# A helical minibinder on the acidic loops of orotate phosphoribosyltransferase

Target, a bacterial orotate phosphoribosyltransferase: MLTKAKVEEILKSCGALWEGHFLFTSGLHGDKYIQCAKVSQYPKYNELFCRELASRFDAGTIDVVLGPAVGGILIAYEMARQLDARAIFTERVDGKMKLRRGMCIEEGENVLIVEDVITTGGTVKELIPIVQESKGNVVGIAAFVNRNKDRVKFDYPVEVLYEGVLEDYKPEDCPLCKKGIPLVKPGSRK

Starting binder, 94 residues: SRRREELLRALEEVVDRIVAHKGEKRYARLRRAAGRALRFARFVMRSDNPEKIRKAIESAREYMREEEPKIPEDQREIFDELRRKLERLFEEIE

Folding the sequences together gives this model.
């Protein structure tokens, strides 16, 4: 049983979660910076997170786990291992997400889409048509982190380990700016 | 546990015969059924959770029932063998 508090503890201990005042590429300010790759580099933690997520889906029913390169590859692999499924990933080619390297979805297969962090939901929205064009069935979406508080709706079940505690602001409405906390662009501390 | 392992191996043998048709489009549905049957069987063998085991068995039975009429007639015999091997394993576990 993996609680939200334990997930947060692990994220922090791996250096995957920092509290502060961050400027994102979207132009928004936020109180937390998250880099899930810092968790996934540790197979034990990647396994722990994926075991919890996998437990939330019906056993035996998922044929394929699909994640986007690069951030979703290790997650897709471990989720597939937990679900006894196969793992595939998309790559961006000329601006479009595609399956390559002989990876495919067969008609009628049940596909779980996975991601490290759901932000706008744009990546998931790109993967759904790939599954549907192959006449597969999207049966769910799983992610380590959801930055949105119910902002993005999908027609499929969504399972997430860490959400509801991240605050993003427009610069003109940012309470962290009002408090005078220095704004940091993510990654500059490395 | 030895009896369960024998039943799992019997199921695996049927699955192996089905997947020998890999790459043959007309067998795609049968191969998918074989894959799911094996996945359900492995889960039921490994799980410590009675409620999840019950749910997996229920899902597997429903799936196999729904798939039977969709299996081409010339593939029905081996599909029925797959279904029987899976069911024998479930009966041993229940």
């Amino acid at each position: 049983m993996l609680t939200k508090a334990k997930v947060e503890e692990i994220l922090k201990s791996c250096g995957a979660l920092w509290e502060g005042h961050f400027l994102f590429t979207s132009g928004l300010h936020g109180d937390k910076y998250i880099q899930c790759a810092k968790v996934s580099q540790y197979p034990k933690y990647n396994e722990l997170f994926c075991r919890e997520l996998a437990s939330r889906f019906d056993a035996g029913t998922i044929d394929v786990v699909l994640g986007p390169a690069v951030g979703g590859i290790l997650i897709a692999y471990e989720m597939a291992r937990q679900l006894d499924a196969r793992a595939i990933f998309t790559e961006r080619v000329d601006g479009k997400m595609k399956l390559r390297r002989g990876m495919c979805i067969e008609e009628g297969e049940n596909v779980l889409i996975v991601e490290d962090v759901i932000t706008t939901g744009g990546t998931v929205k790109e993967l759904i048509p790939i599954v549907q064009e192959s006449k597969g069935n999207v049966v769910g979406i799983a992610a380590f982190v959801n930055r949105n508080k119910d902002r993005v709706k999908f027609d499929y079940p969504v399972e997430v380990l860490y959400e509801g505690v991240l605050e993003d602001y427009k610069p003109e409405d940012c309470p962290l700016c009002k408090k005078g906390i220095p704004l940091v662009k993510p990654g500059s501390r490395k | 546990s030895r009896r369960r392992e024998e039943l799992l191996r019997a199921l695996e043998e049927v699955v192996d015969r089905i997947v020998a048709h890999k790459g043959e489009k007309r067998y795609a549905r049968l191969r998918r059924a074989a894959g799911r049957a094996l996945r359900f069987a492995r889960f039921v063998m490994r799980s410590d959770n009675p409620e999840k085991i019950r749910k997996a068995i229920e899902s597997a039975r429903e799936y196999m029932r729904e798939e039977e009429p969709k299996i081409p007639e010339d593939q029905r015999e081996i599909f029925d063998e797959l279904r029987r091997k899976l069911e024998r394993l479930f009966e041993e576990i229940e």

The site lay mostly in target loops, where the small, uncharged Ala59, Gly60 and Thr61 sat among the acidic Asp58, Asp63, Asp84, Glu106, Glu107 and Glu109. Binder helix 2 met this surface with arginines and two phenylalanines, while helix 3 reached target Asp58.

All structures and outcomes here were computed, and none was measured in an assay. Each step altered the current lead, the best design up to that point.

## The centre of the site and its flanks

Step 1. With F40Q/K55T, the complex was predicted to form far less readily than with the starting design. Binder Phe40 had covered target Ala59, Gly60 and Thr61, and binder Lys55 had formed a salt bridge with target Asp58. The variant could not be placed reliably, and losing either the ring or the charge might have been responsible.

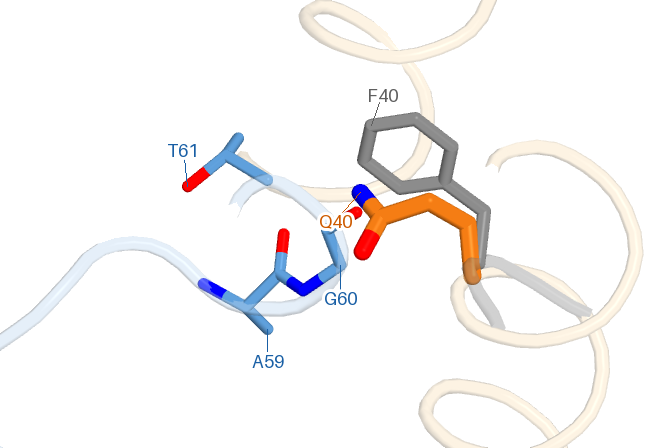
F40Q laid onto the earlier pose, with the old side chain gray, the new one orange, and target Ala59, Gly60 and Thr61 blue. In every panel, a dashed line is a polar contact in that particular model; the text counts only contacts that most of the models share.

Step 2. The computed consequence of R31K/F40N was a large loss in complex formation. Binder Arg31 had only grazed target Glu106, whereas Phe40 again gave up a broad ring for a polar amide. No dependable pose emerged, consistent with a need for nonpolar cover over the target loop.

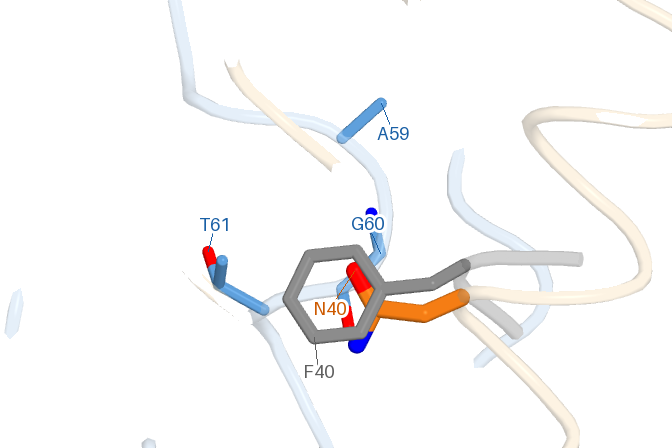
F40N beside target Ala59, Gly60 and Thr61.

Step 3. R31K/K52R was predicted to bind more loosely than the current lead. Binder Lys31 lost the light touch on target Glu106. On helix 3, Arg52 hydrogen-bonded to the backbone of target Phe57, where lysine had merely brushed target Ser55. The contacts did not explain the decline, but a new hydrogen bond was evidently no guarantee of a gain.

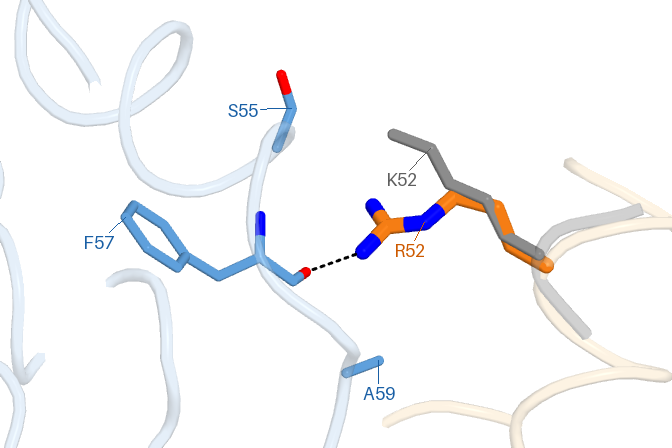
K52R beside target Ser55, Phe57 and Ala59.

Step 4. Against the current lead, R36E/R42G bound far more weakly in the model. Binder Arg36 had paired with target Asp63 and hydrogen-bonded to target Asn110 and the Gly108 backbone, while binder Arg42 had paired with target Asp84. The variant had no settled placement. Glutamate probably repelled the aspartate, and glycine both removed a charge and may have loosened the helix.

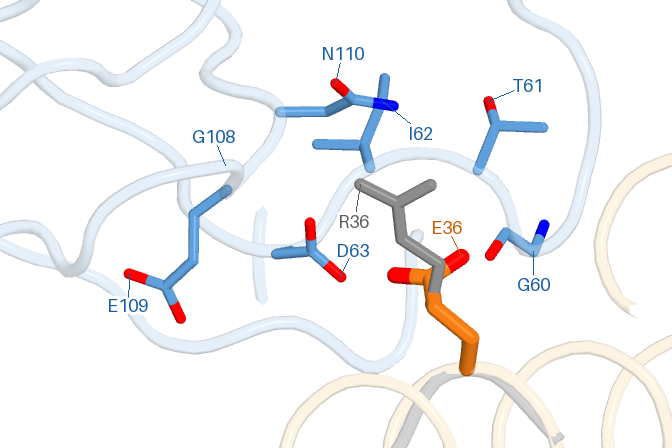
R36E laid onto the earlier pose, near target Asp63, Gly108 and Asn110.

Step 5. F40V/R42E greatly weakened predicted binding and left the pose uncertain. Valine offered less surface than binder Phe40 had spread over target Ala59 to Thr61, and glutamate put a like charge where binder Arg42 had met target Asp84. The starting design remained the current lead.

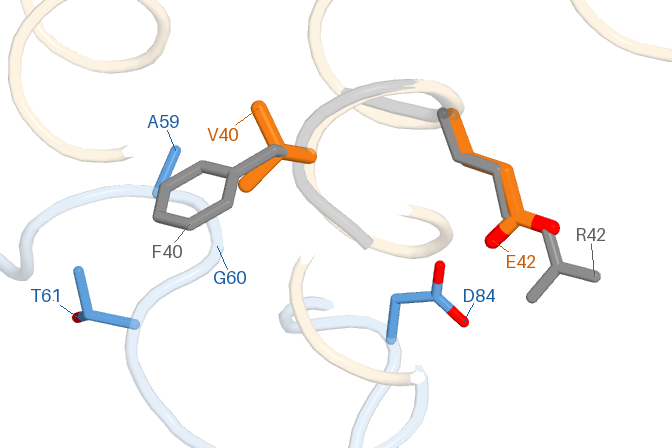
F40V/R42E laid onto the earlier pose, near target Ala59, Gly60, Thr61 and Asp84.

## The edges: the target's Glu106–Glu109 loop and Asp58

Step 6. For modelled binding, A28R/S59L was beneficial, and it became the current lead. Neither original residue had made steady contact. Now Arg28, on binder helix 2, lay against target Glu106 and Glu107 and formed a salt bridge with the latter, while Leu59, on helix 3, rested on target Asp58. The longer side chains appeared to extend the interface, though their contributions could not be separated.

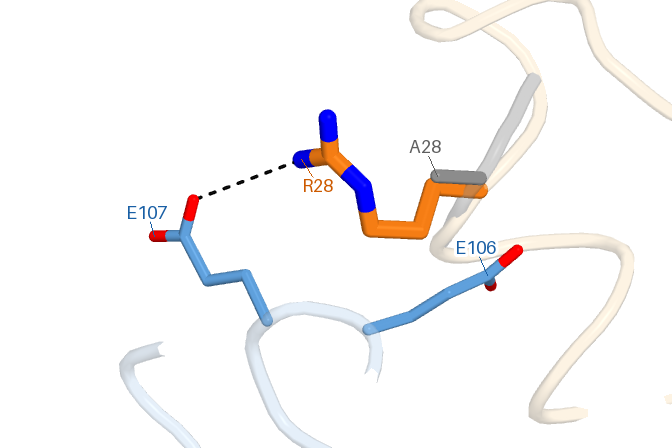
A28R beside target Glu106 and Glu107.

Step 7. After K52L/K55E, the complex was expected to form much less readily. In the current lead, binder Lys52 had hydrogen-bonded to the backbone of target Ser55, and binder Lys55 had paired with target Asp58. Leucine's side chain could donate no such bond, and glutamate faced another acid, which may explain why no reliable pose was found.

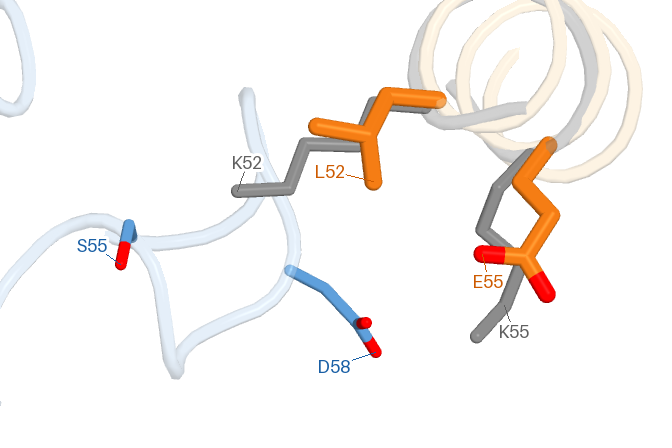
K52L/K55E laid onto the earlier pose, near target Ser55 and Asp58.

Step 8. R28P/L59S brought a large computed loss in complex formation. Binder Pro28 only skimmed target Glu106, giving up the salt bridge to Glu107, and binder Ser59 let go of target Asp58. A salt bridge that binder Arg31 had by then formed with target Glu106 also disappeared, perhaps because proline disturbed that turn of the helix.

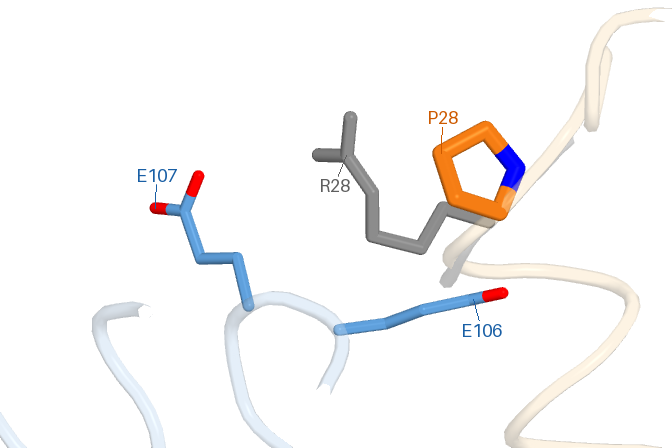
R28P beside target Glu106 and Glu107.

Step 9. R32I/A60G was predicted to bind more tightly than the current lead, and both changes were carried forward. Binder Arg32 had touched target Gly108 and hydrogen-bonded to the Glu107 backbone. Ile32 gave up that bond and settled against target Gly108 and Glu109, suggesting that compact nonpolar packing suited this spot. Binder position 60 made no steady contact before or after, though an indirect effect remained possible.

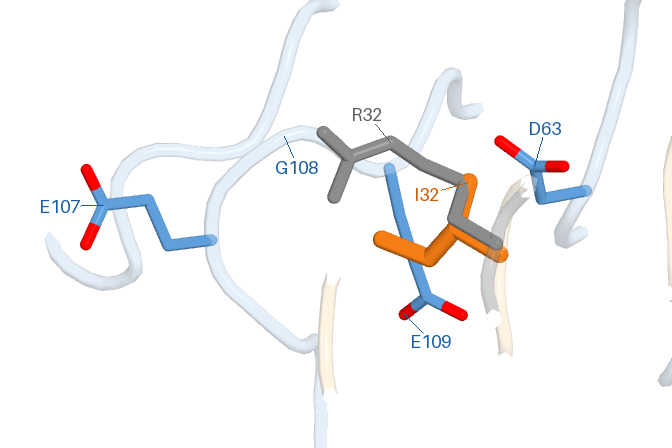
R32I beside target Glu107, Gly108 and Glu109.

## Helix 2 across the target's Ala59–Asp63 loop

Step 10. Compared with the current lead, R28Y/F43V was a far weaker binder in the model, with no trustworthy placement. Binder Arg28 had lain along target Glu106 and Glu107, bonding to the latter's backbone, and binder Phe43 had covered target Ala59. Tyrosine lacked the charge that matched this acidic edge and valine lacked the ring's reach, so either could have contributed.

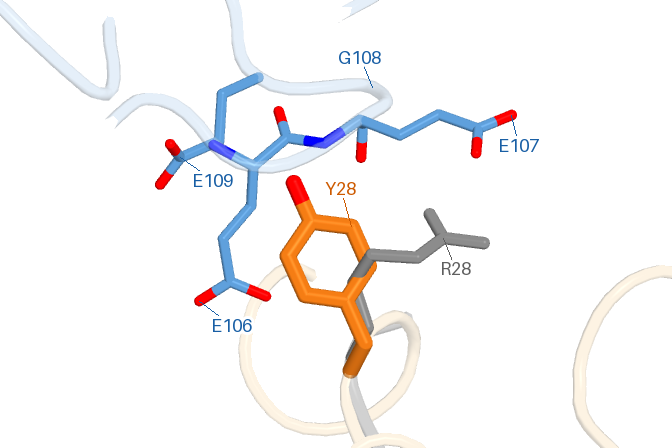
R28Y laid onto the earlier pose, near target Glu106 to Glu109.

Step 11. F40S/F43M sharply weakened predicted binding, and the complex could not be modelled with confidence. Binder Phe40 had rested on target Gly60 and Thr61, and Phe43 on target Ala59. Flat rings can lie closely over small residues and exposed backbone, a fit that short serine and flexible methionine probably could not reproduce together.

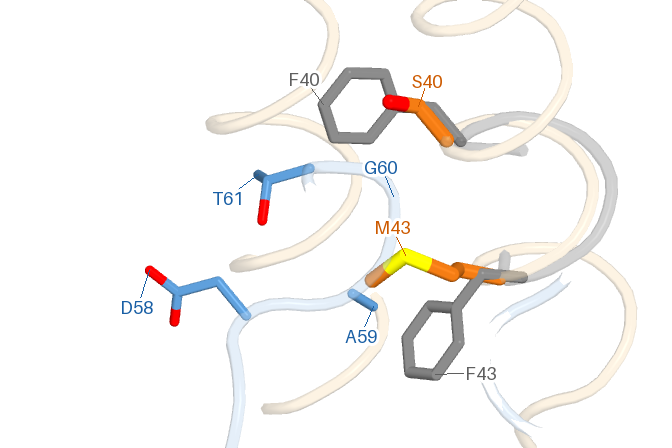
F40S/F43M laid onto the earlier pose, near target Ala59, Gly60 and Thr61.

Step 12. For computed binding, R39L/R42K was highly detrimental, leaving no clear pose. Binder Arg39 had formed a salt bridge with target Asp63, hydrogen-bonded to the backbones of target Gly60 and Ile62, and leaned on target Asp84. Leucine could supply none of those polar bonds. Lysine kept the charge with which binder Arg42 had met Asp84, so R39L was the likelier cause, although it was not tested alone.

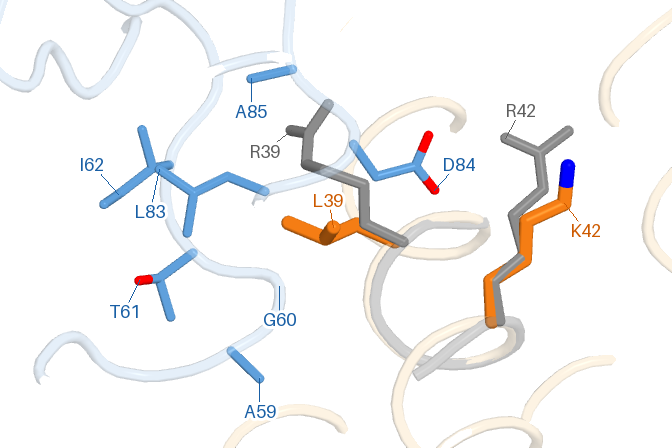
R39L/R42K laid onto the earlier pose, near target Gly60, Ile62 and Asp84.

Step 13. With R36N/F43L, the complex was predicted to form far less readily, and its geometry was unresolved. Neutral asparagine was probably too short to span target Asp63 and the Gly108 backbone as binder Arg36 had. Leucine kept binder position 43 nonpolar but removed the ring from target Ala59.

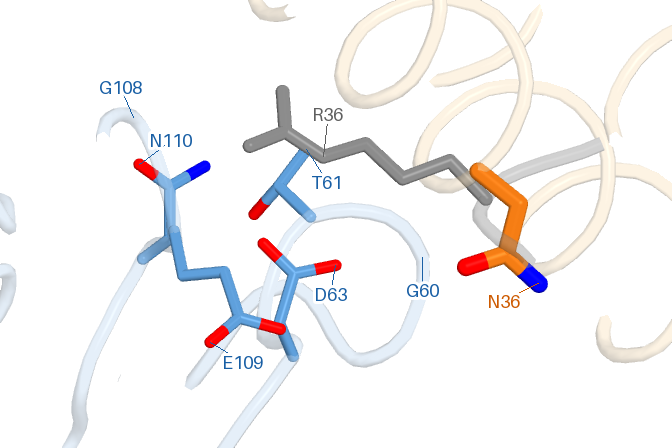
R36N beside target Asp63, Gly108 and Asn110.

Step 14. The modelled consequence of R36E/F43N was a large loss in complex formation, again without a credible pose. An acid replaced the binder arginine that had paired with target Asp63, and a small amide replaced the ring on target Ala59. Repulsion and lost packing were both plausible causes.

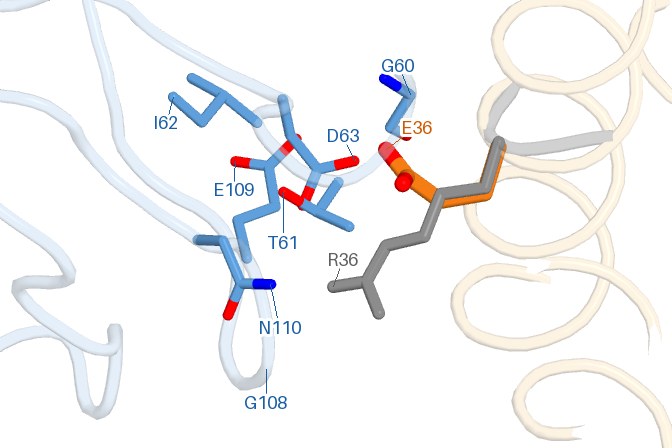
R36E laid onto the earlier pose, near target Asp63, Gly108 and Asn110.

## The partners of target Asp63 and Asp58

Step 15. R36A/K55I was expected to bind much more loosely than the current lead and could not be positioned reliably. Alanine removed the group linking binder Arg36 to target Asp63 and Gly108. Binder Lys55 had only a glancing contact with target Asp58 in this lead, so the missing arginine seemed the larger loss, even with no repelling charge in its place.

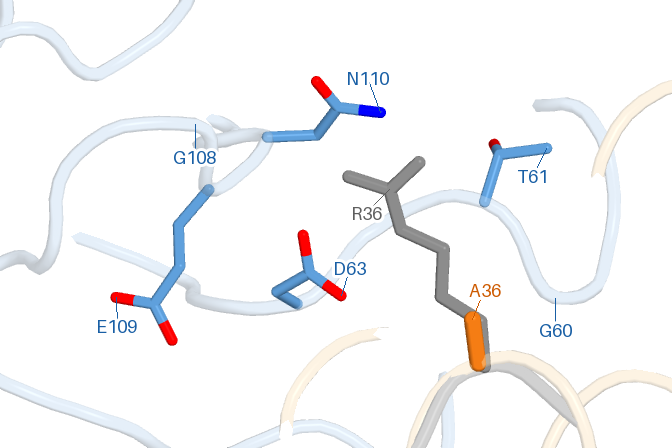
R36A laid onto the earlier pose, near target Asp63, Gly108 and Asn110.

Step 16. K55R/E62A improved predicted binding and became the current lead. Binder Arg55 turned the lysine's glancing contact with target Asp58 into a salt bridge, plausibly through its longer reach and broad guanidinium group. Binder position 62 had no steady contact as either residue, but removing a negative charge from a binder facing an acidic site may also have helped.

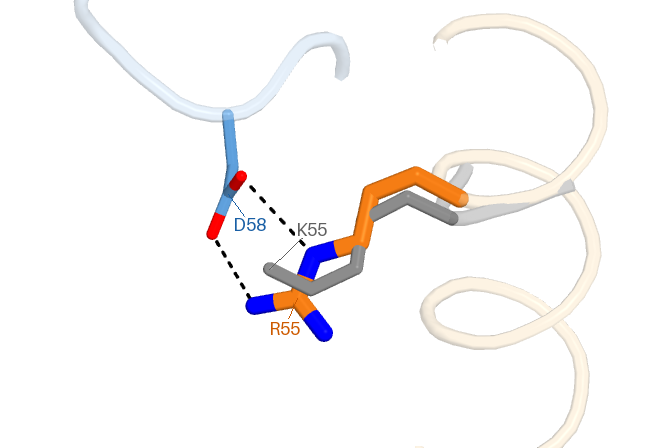
K55R beside target Asp58.

## The whole interface

The best design came from step 16 and carried A28R/R32I/K55R/S59L/A60G/E62A. It had a confidently modelled interface and was predicted to bind far better than the starting design.

Its sequence: SRRREELLRALEEVVDRIVAHKGEKRYRRLRIAAGRALRFARFVMRSDNPEKIRRAIELGRAYMREEEPKIPEDQREIFDELRRKLERLFEEIE

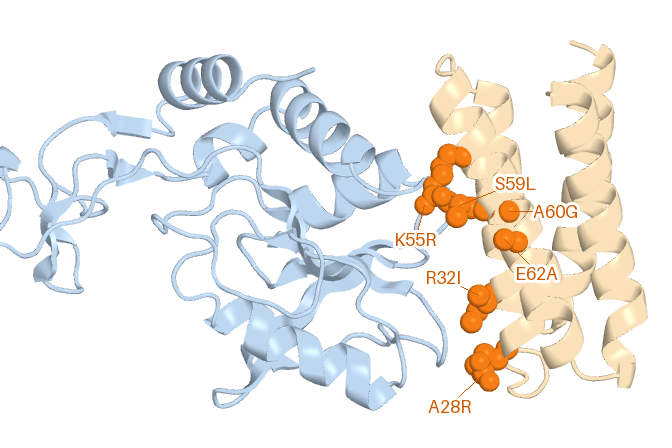
The whole final complex, with the target pale blue, the binder pale orange and the side chains that differ from the start as orange spheres.

The predictions favored a positively charged binder face around an aromatic patch. On helix 2, Arg36 and Arg39 each engaged both target Asp63 and loop backbone, Arg42 paired with target Asp84, and Phe40 and Phe43 covered target Ala59 to Thr61.

At one edge, they favored binder Arg28 and Arg31 against target Glu107 and Glu106, with nonpolar Ile32 on target Gly108 and Glu109. At the other, binder Lys52 bonded to the backbone of target Ser55, while binder Arg55 and Leu59 gave target Asp58 an opposite charge and a packing surface.

Changes always came in pairs, so preferences at single positions remained inferences. The predictions disfavored variants with acids at binder positions 36, 42 or 55, shorter side chains at 36 or 39, nonaromatic residues at 40 or 43, or proline or tyrosine at 28. Every predicted gain left the central arginines and phenylalanines intact and adjusted the residues around them.